# Fitting a helical minibinder to the strands of ribosomal protein bL21

An exposed set of β-strands poses a mixed chemical problem: a binder has to cover nonpolar side chains without stranding the charges and backbone groups among them. Here the strands belonged to large ribosomal subunit protein bL21 from Ureaplasma parvum serovar 3.

Target sequence: MFAIFQTGGKQYKVQQGEKIYVEKLDLEVGSKISFDQVIMVEGSVGTPFVKNAVVNATVIKQGKQKKINIIKFKSKKHHLKRQGHRQPYTQLVIDSISVK

Starting binder, 69 residues: DGSFIRALIRMLERLEPEVTGEDRRIVKEYIRMLREMLRRGEDPKDEETERLIIQIVNTIREIKRALQQ

Modelled complex:
Amino acid sequence: MFAIFQTGGKQYKVQQGEKIYVEKLDLEVGSKISFDQVIMVEGSVGTPFVKNAVVNATVIKQGKQKKINIIKFKSKKHHLKRQGHRQPYTQLVIDSISVK
Amino acid sequence: DGSFIRALIRMLERLEPEVTGEDRRIVKEYIRMLREMLRRGEDPKDEETERLIIQIVNTIREIKRALQQ
Repeated sequence: MFAIFQTGGKQYKVQQGEKIYVEKLDLEVGSKISFDQVIMVEGSVGTPFVKNAVVNATVIKQGKQKKINIIKFKSKKHHLKRQGHRQPYTQLVIDSISVK
Repeated sequence: DGSFIRALIRMLERLEPEVTGEDRRIVKEYIRMLREMLRRGEDPKDEETERLIIQIVNTIREIKRALQQ
């Protein structure tokens, strides 16, 4: 079973057991979380969200994305002016998708 | 597997007679694209395929919302 849910202004297509990276959530590793902003589950599309649909997940990692060096051979010094931003992320495992 | 894609096709086929003009052309085009995905056995976890699926879902949501008003 697949679902699409929304969190942090972004949408994620998931299935049970899948590991995904989302916008950082202020939760400890091991925390359980439920997402009720489900825009689609098999058989239903939400306008705005599918009623009684929930994606249950567990936080498995908190981190920051690795900085990617952007080097242009003639603009070597511009990297100092634009500091790399390591986007914070939360890794989740999808425990279940529930529709009542 | 193709069950998710087949569900989208069914939703679009139900919408097609309810829309006209450009919206109907878009719905028909998405049905054709999704059937092609099933025929080719495209992996729904492929990054480009996932983006297209999400785009189609959001288009369905917009059309359904407009029909409700």

All structures and effects on binding were computed with a model, and none was measured.

The target offered nonpolar Phe2, Ile4, Ile39, Met40 and Val45, alongside polar Gln11, Lys13, Glu42 and Thr47. The binder faced them with helices 1 and 3. Each mutant was compared with its parent, the best design up to that point.

## The binder's N-terminus and the loop beside target Lys13

Leucine in place of binder Asp1 was predicted to be tolerated, and the parent was kept. Either residue only grazed target Phe2, so the added hydrocarbon apparently found little to cover. Contacts shifted elsewhere without net benefit.

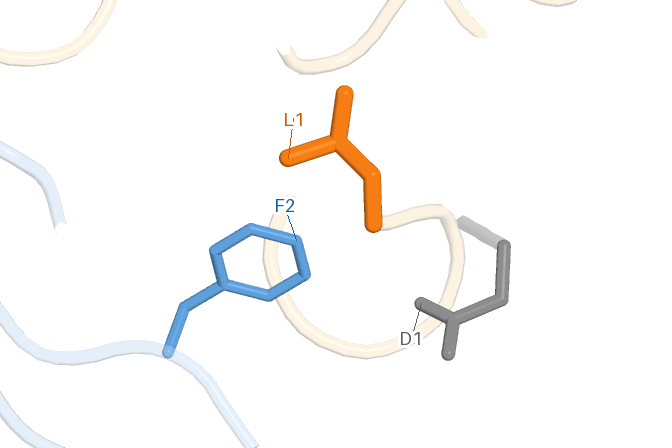
Leucine (orange) in place of Asp1 (gray) beside target Phe2 (blue), with the old binder laid onto the new pose. These views use one predicted model apiece and draw its polar contacts as dashes; only those that persist from model to model count as bonds in the text.

With asparagine in place of Met33, aspartate in place of Pro44 and methionine in place of Ile60, the binder ranked far better and became the parent. Pro44 had hardly reached target Lys13, whereas Asp44 lay against it, forming a salt bridge and a backbone hydrogen bond. Met60 preserved the contact with target Val45, and position 33 stayed off the interface. The new charge pair was the likeliest explanation, though it was not tested alone.

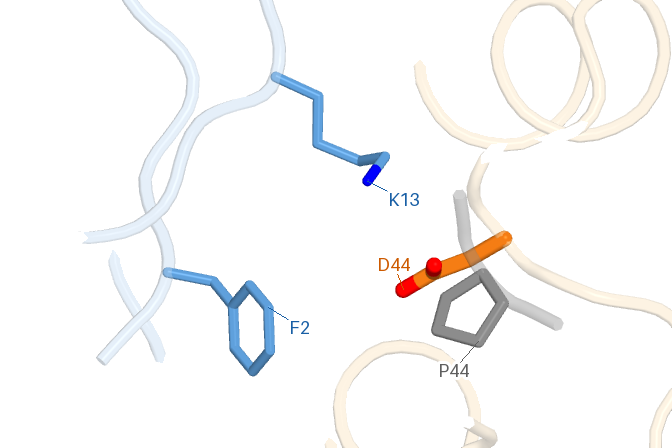
Aspartate in place of Pro44, with target Phe2 and Lys13.

## The contact faces of helices 1 and 3

Valine in place of Phe4, methionine in place of Arg61 and aspartate in place of Arg65 were predicted to be severely damaging. No reliable bound arrangement emerged. In the parent, Phe4 had covered target Phe2, Ile4, Lys13 and Met40, and Arg65 had touched target Thr47. Arg61 had rested on target Ile39 and Val45 while hydrogen bonding to the backbone of Gly46 and Pro48, bonds that a methionine side chain cannot donate.

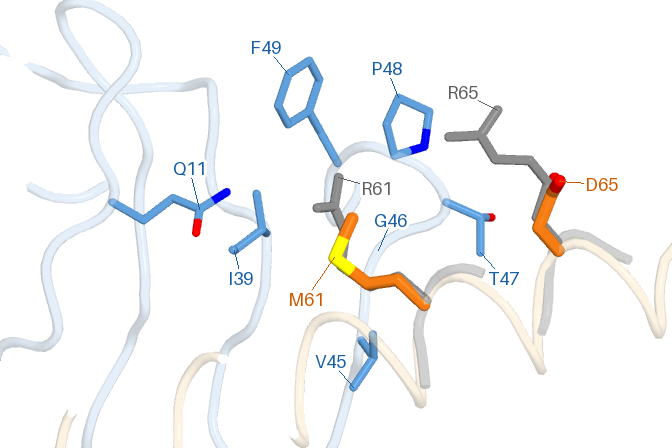
Methionine in place of Arg61 and aspartate in place of Arg65, with target Gln11, Ile39 and Val45 through Phe49.

Leucine in place of Ala7 left the modelled interaction essentially unchanged and was not kept. Alanine had skimmed target Glu42, while leucine reached both Glu42 and Met40. Binder Val57 lost target Ile39, perhaps offsetting the gain.

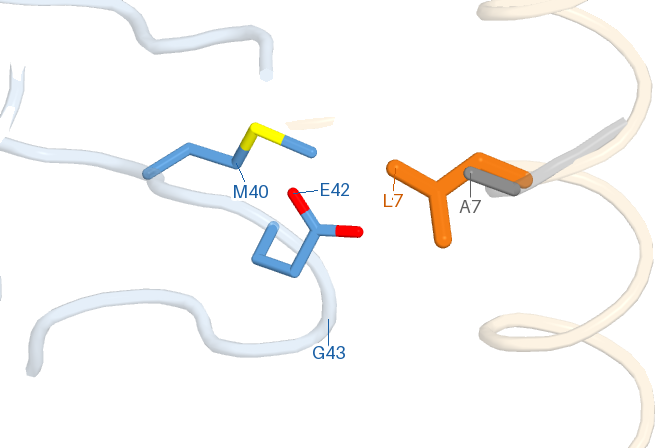
Leucine in place of Ala7, with target Met40, Glu42 and Gly43.

A mutant with alanine in place of Ser3 ranked level with the parent, which stayed. Alanine sat more closely against target Phe2 than serine had, but this small contact seemed to count for little.

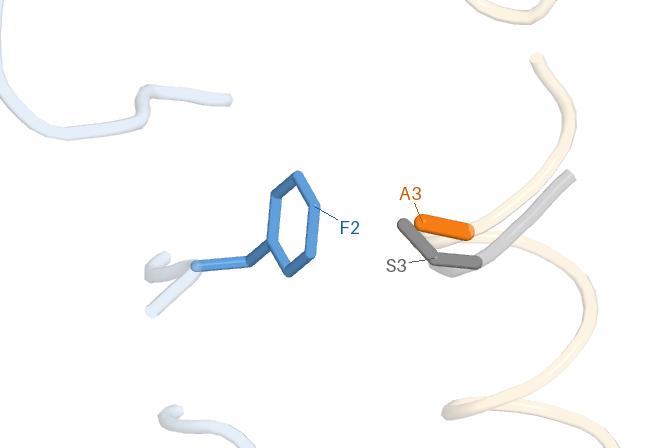
Alanine in place of Ser3, beside target Phe2.

## Helix 3 and its surroundings

Tyrosine in place of Leu52 was predicted to be advantageous and was carried forward. Neither residue held a consistent contact with the target, so the contacts did not explain the gain. An effect on the binder's own packing was one possibility.

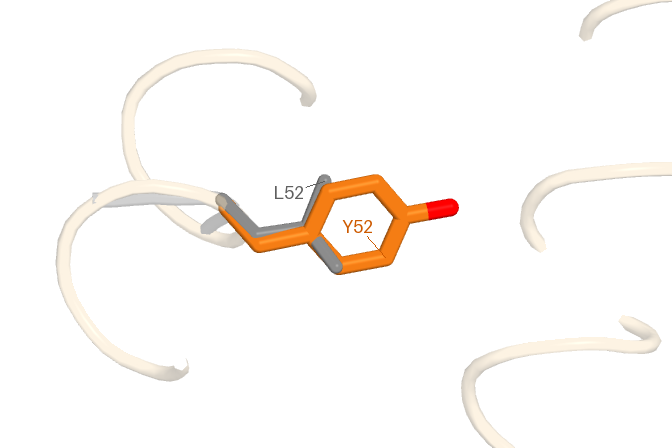
Tyrosine in place of Leu52, with no target residue near enough to draw.

Lysine in place of Arg14, serine in place of Lys45 and phenylalanine in place of Val57 ranked far worse, and the binder could not be placed with confidence. Val57 had nestled against target Ile4, Ile39 and Met40, where an aromatic ring may have been too bulky. However, the mutant also replaced Arg14, which had bonded to the backbone of target Gly43, and Lys45, which had brushed target Gln15.

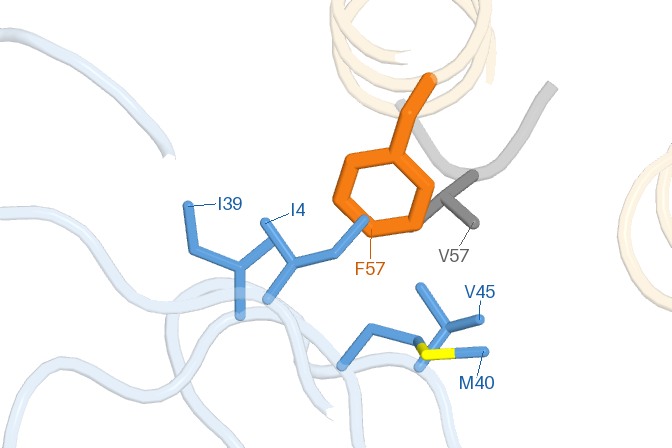
Phenylalanine in place of Val57, with target Ile4, Ile39, Met40 and Val45.

With methionine in place of Phe4, valine in place of Arg61 and threonine in place of Gln68, the modelled interaction got weaker. Met4 no longer reached target Ile4 or Met40. Val61 touched target Val45, Gly46 and Pro48 without arginine's backbone bonds, and Thr68 gave up the hydrogen bond to target Thr47. Binder Asp44 also lost its salt bridge, leaving several plausible causes.

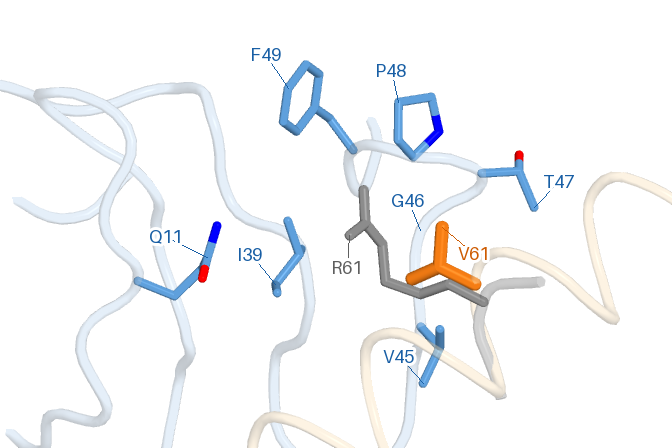
Valine in place of Arg61, with target Gln11, Ile39 and Val45 through Phe49.

Threonine in place of both Arg14 and Arg61, plus serine in place of Lys64, was expected to give a weaker binder. The bonds to the target backbone at Gly43, Gly46 and Pro48 disappeared, as did the one from binder Asn58 to target Gln11. Thr61 met only target Pro48, and Ser64 scarcely reached target Val45. The shorter side chains probably could not span the gap.

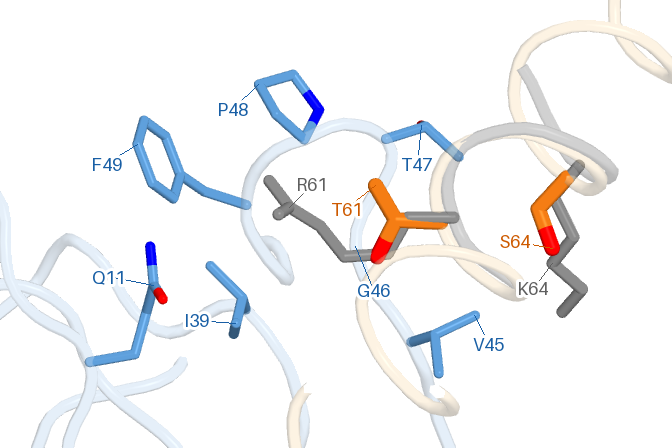
Threonine in place of Arg61 and serine in place of Lys64, with target Gln11, Ile39 and Val45 through Phe49.

Valine in place of Lys64 ranked better and gave the next parent. Lysine had leaned on target Val45, whereas valine engaged both Val45 and Thr47, whose methyl groups plausibly suited a compact nonpolar partner. Elsewhere, binder Lys45 formed a salt bridge with target Glu18 but also approached the like charge of target Lys13.

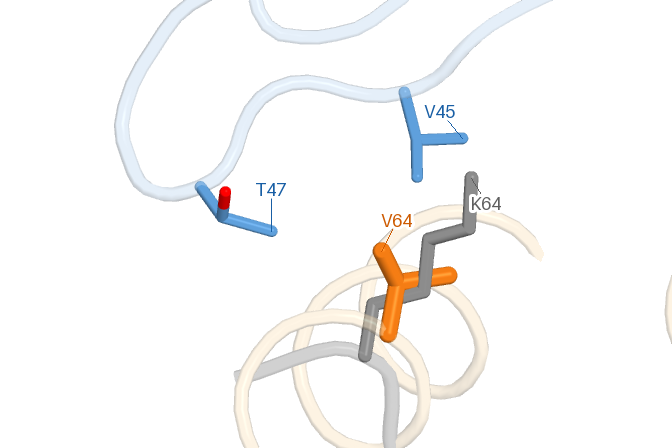
Valine in place of Lys64, with target Val45 and Thr47.

## The polar rim at target Glu42, Lys13 and Gln11

Leucine in place of Ala7, alanine in place of Val19 and arginine in place of Glu29 were predicted to be tolerated, and none was adopted. Leu7 again added target Met40 to the Glu42 contact, while the other two positions stayed clear of the target. Around target Lys13, binder Glu50 and Asp44 rearranged their polar contacts.

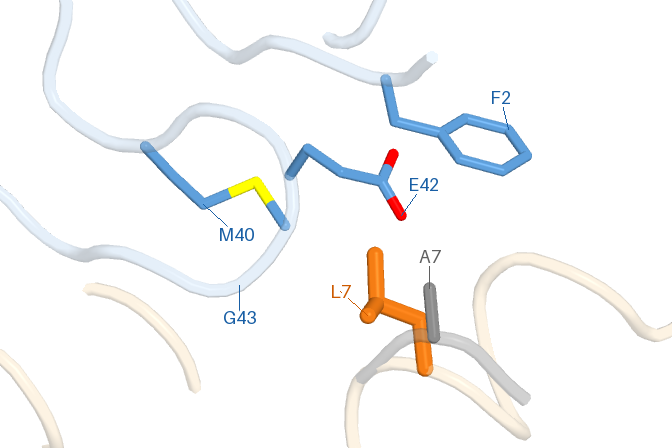
Leucine in place of Ala7, with target Phe2, Met40, Glu42 and Gly43.

Alanine in place of Ser3, serine in place of Lys45 and leucine in place of Ile53 made the modelled interaction stronger, and all three were carried forward. Position 3 still touched target Phe2, but Leu53 withdrew from target Lys13. Ser45 shed both the repulsion from that lysine and the salt bridge to target Glu18. Less crowding of positive charge might have helped, although the changes were mostly lost contacts and offered no clear explanation.

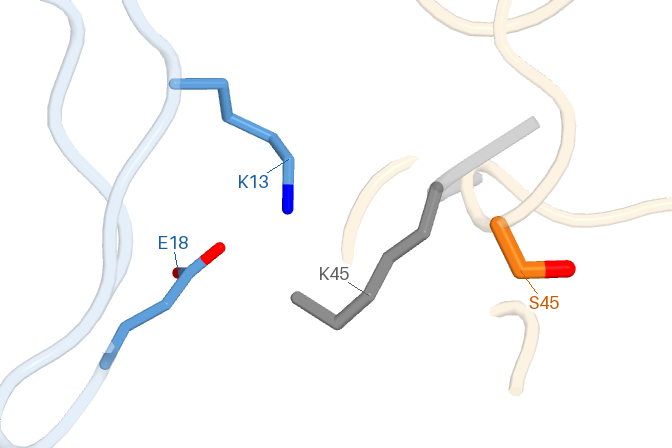
Serine in place of Lys45, with target Lys13 and Glu18.

A mutant carrying leucine in place of Asp44, glutamate in place of Asn58 and proline in place of Arg61 ranked far worse and yielded no trustworthy complex. It removed the carboxylate paired with target Lys13, changed the hydrogen-bond partner of target Gln11 and eliminated the arginine that held the target backbone. Proline may also have distorted helix 3.

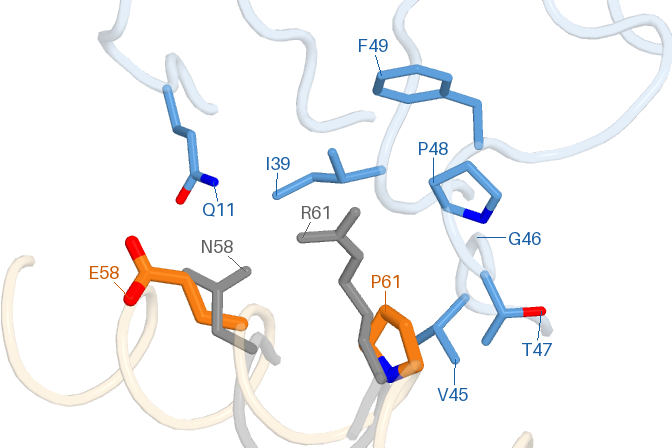
Proline in place of Arg61 and glutamate in place of Asn58, laid onto the parent's pose, with target Gln11, Ile39 and Val45 through Phe49.

Asparagine in place of Gly2, arginine in place of Pro17 and lysine in place of Ser45 were predicted to be neutral, so the parent stood. Positions 2 and 17 remained out of contact, and Lys45 only grazed target Lys13 and Gln15. Binder Asp44 and Glu50 regained polar bonds to Lys13 without evident benefit. This cast doubt on removal of Lys45 as the sole source of the earlier gain.

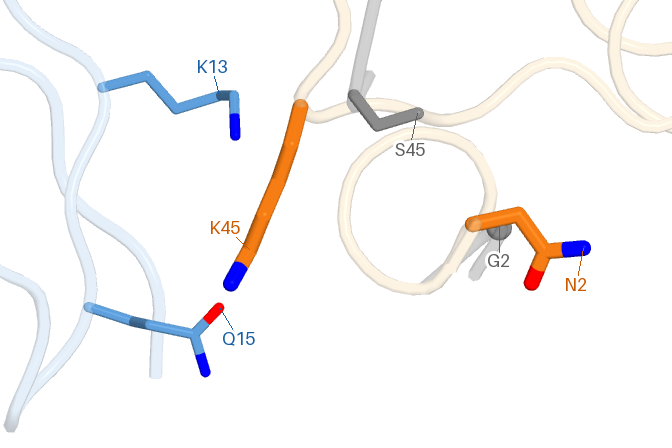
Lysine in place of Ser45 and asparagine in place of Gly2, with target Lys13 and Gln15.

## Along helix 3 toward target Val45 and Thr47

Methionine in place of Val57, aspartate in place of Asn58 and glutamate in place of Gln68 were expected to make a much weaker binder. Its position on the target was uncertain. The parent's two amides had hydrogen bonded to target Gln11 and Thr47, and carboxylates cannot act as donors. Methionine may also have crowded target Ile4 and Met40, where valine had fitted.

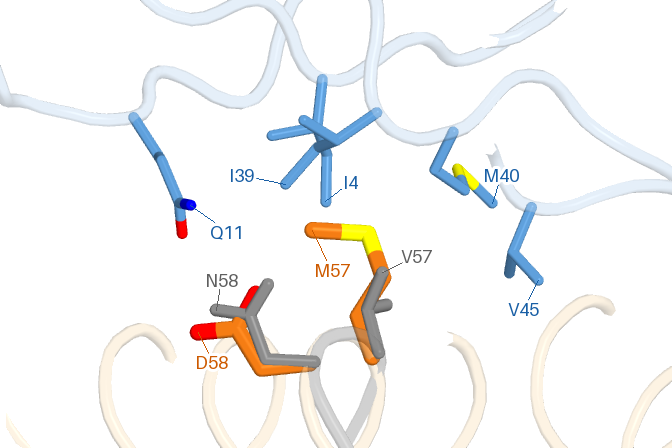
Methionine in place of Val57 and aspartate in place of Asn58, laid onto the parent's pose, with target Ile4, Gln11, Ile39, Met40 and Val45.

Glutamate in place of Val64 was predicted to be damaging. Both residues contacted target Val45 and Thr47, which suggested a problem of chemistry: a carboxylate there would give up some hydration without gaining a positive partner.

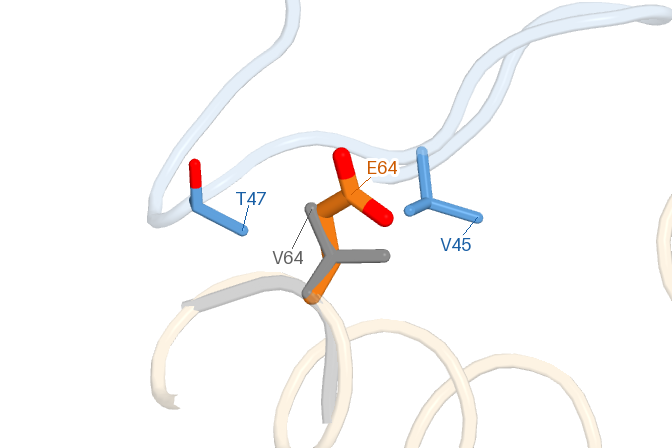
Glutamate in place of Val64, with target Val45 and Thr47.

With aspartate in place of Gly2, serine in place of Ala3 and alanine in place of Val64, the design ranked worse. Position 2 had no lasting contact, and Ser3 still met target Phe2, but Ala64 nearly lost touch with target Val45 and Thr47. Since the reverse exchange at position 3 had been neutral earlier, reduced coverage at 64 seemed the likeliest cause.

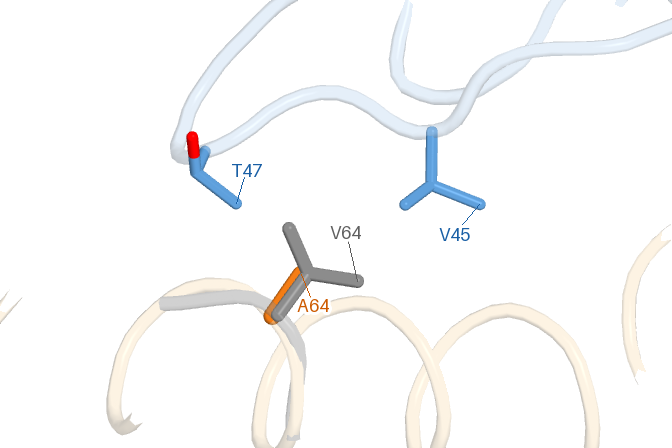
Alanine in place of Val64, with target Val45 and Thr47.

## The patch around target Phe2 and Met40

Leucine in place of Ala7, now on the updated parent, ranked about the same and was set aside. It extended the contact from target Glu42 to Phe2 and Met40, while binder Met11 lost target Ser44 and binder Met60 lost target Val45. Local gains again appeared to be traded against losses elsewhere.

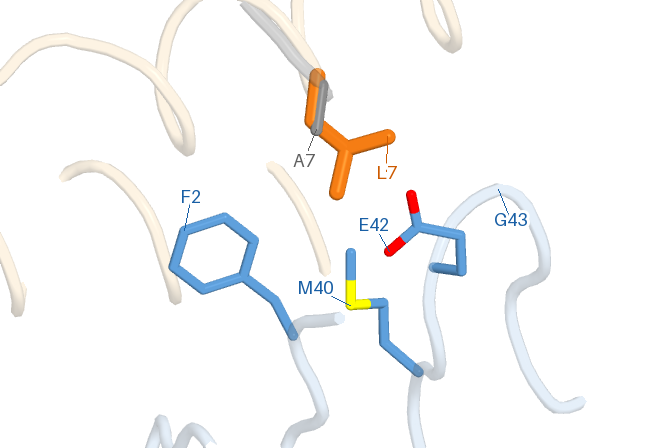
Leucine in place of Ala7, beside target Phe2, Met40, Glu42 and Gly43.

Glutamate in place of Phe4, tryptophan in place of Glu50 and leucine in place of Arg65 weakened the modelled interaction. Glu4 gained a salt bridge to target Lys13 but let go of Met40. Trp50 spread from target Lys13 onto Ile4 and Gln11, while binder Val57 and Asn58 lost their respective contacts with those two residues. Leu65 kept target Thr47. The new contacts may have displaced more useful ones.

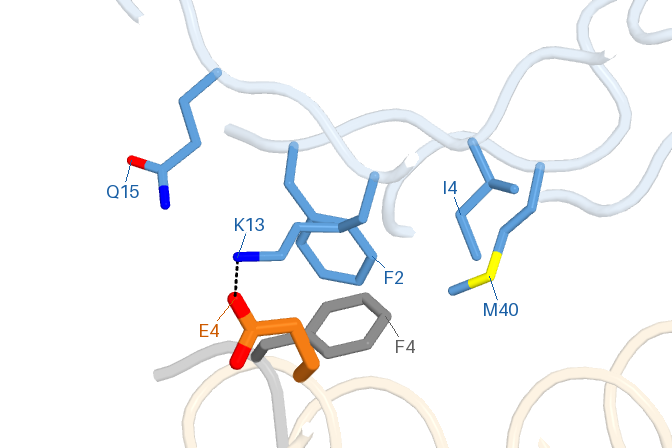
Glutamate in place of Phe4, with target Phe2, Ile4, Lys13, Gln15 and Met40.

## The whole interface

The best design carried Ala3, Asn33, Asp44, Ser45, Tyr52, Leu53, Met60 and Val64. It ranked far better than the starting binder, and its interface was predicted with confidence.

Final sequence: DGAFIRALIRMLERLEPEVTGEDRRIVKEYIRNLREMLRRGEDDSDEETERYLIQIVNTMREIVRALQQ

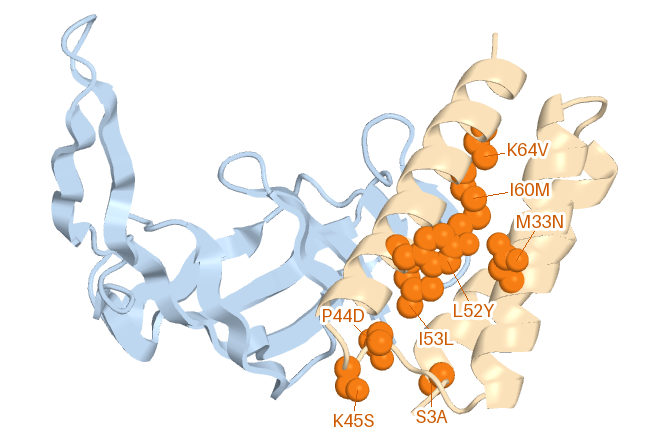
The final complex, with the target pale blue, the binder pale orange and side chains that differ from the start as orange spheres.

The predictions favored a closely fitted nonpolar center. Aromatic binder Phe4 covered target Phe2 and Met40, compact Val57 sat on target Ile4 and Met40, and binder Met11 and Met60 reached target Met40 and Val45, respectively. The clearest evidence concerned position 64, where valine outranked both lysine and glutamate in single mutations.

Around that center, they favored matched polar partners: aspartate at 44 for target Lys13, amides at 58 and 68 for target Gln11 and Thr47, and a long hydrogen-bond donor, arginine, at 61 for the target backbone. These preferences were inferred from combined mutations. Binder Arg10 also paired with target Glu42 but was never varied.

The predictions argued against charged or very small residues at 64 and, less directly, against enlarging Val57, making position 58 acidic, or replacing Phe4 or Arg61. Extra bulk at position 7 brought no predicted benefit, so an added contact was best judged together with whatever the rest of the interface gave up.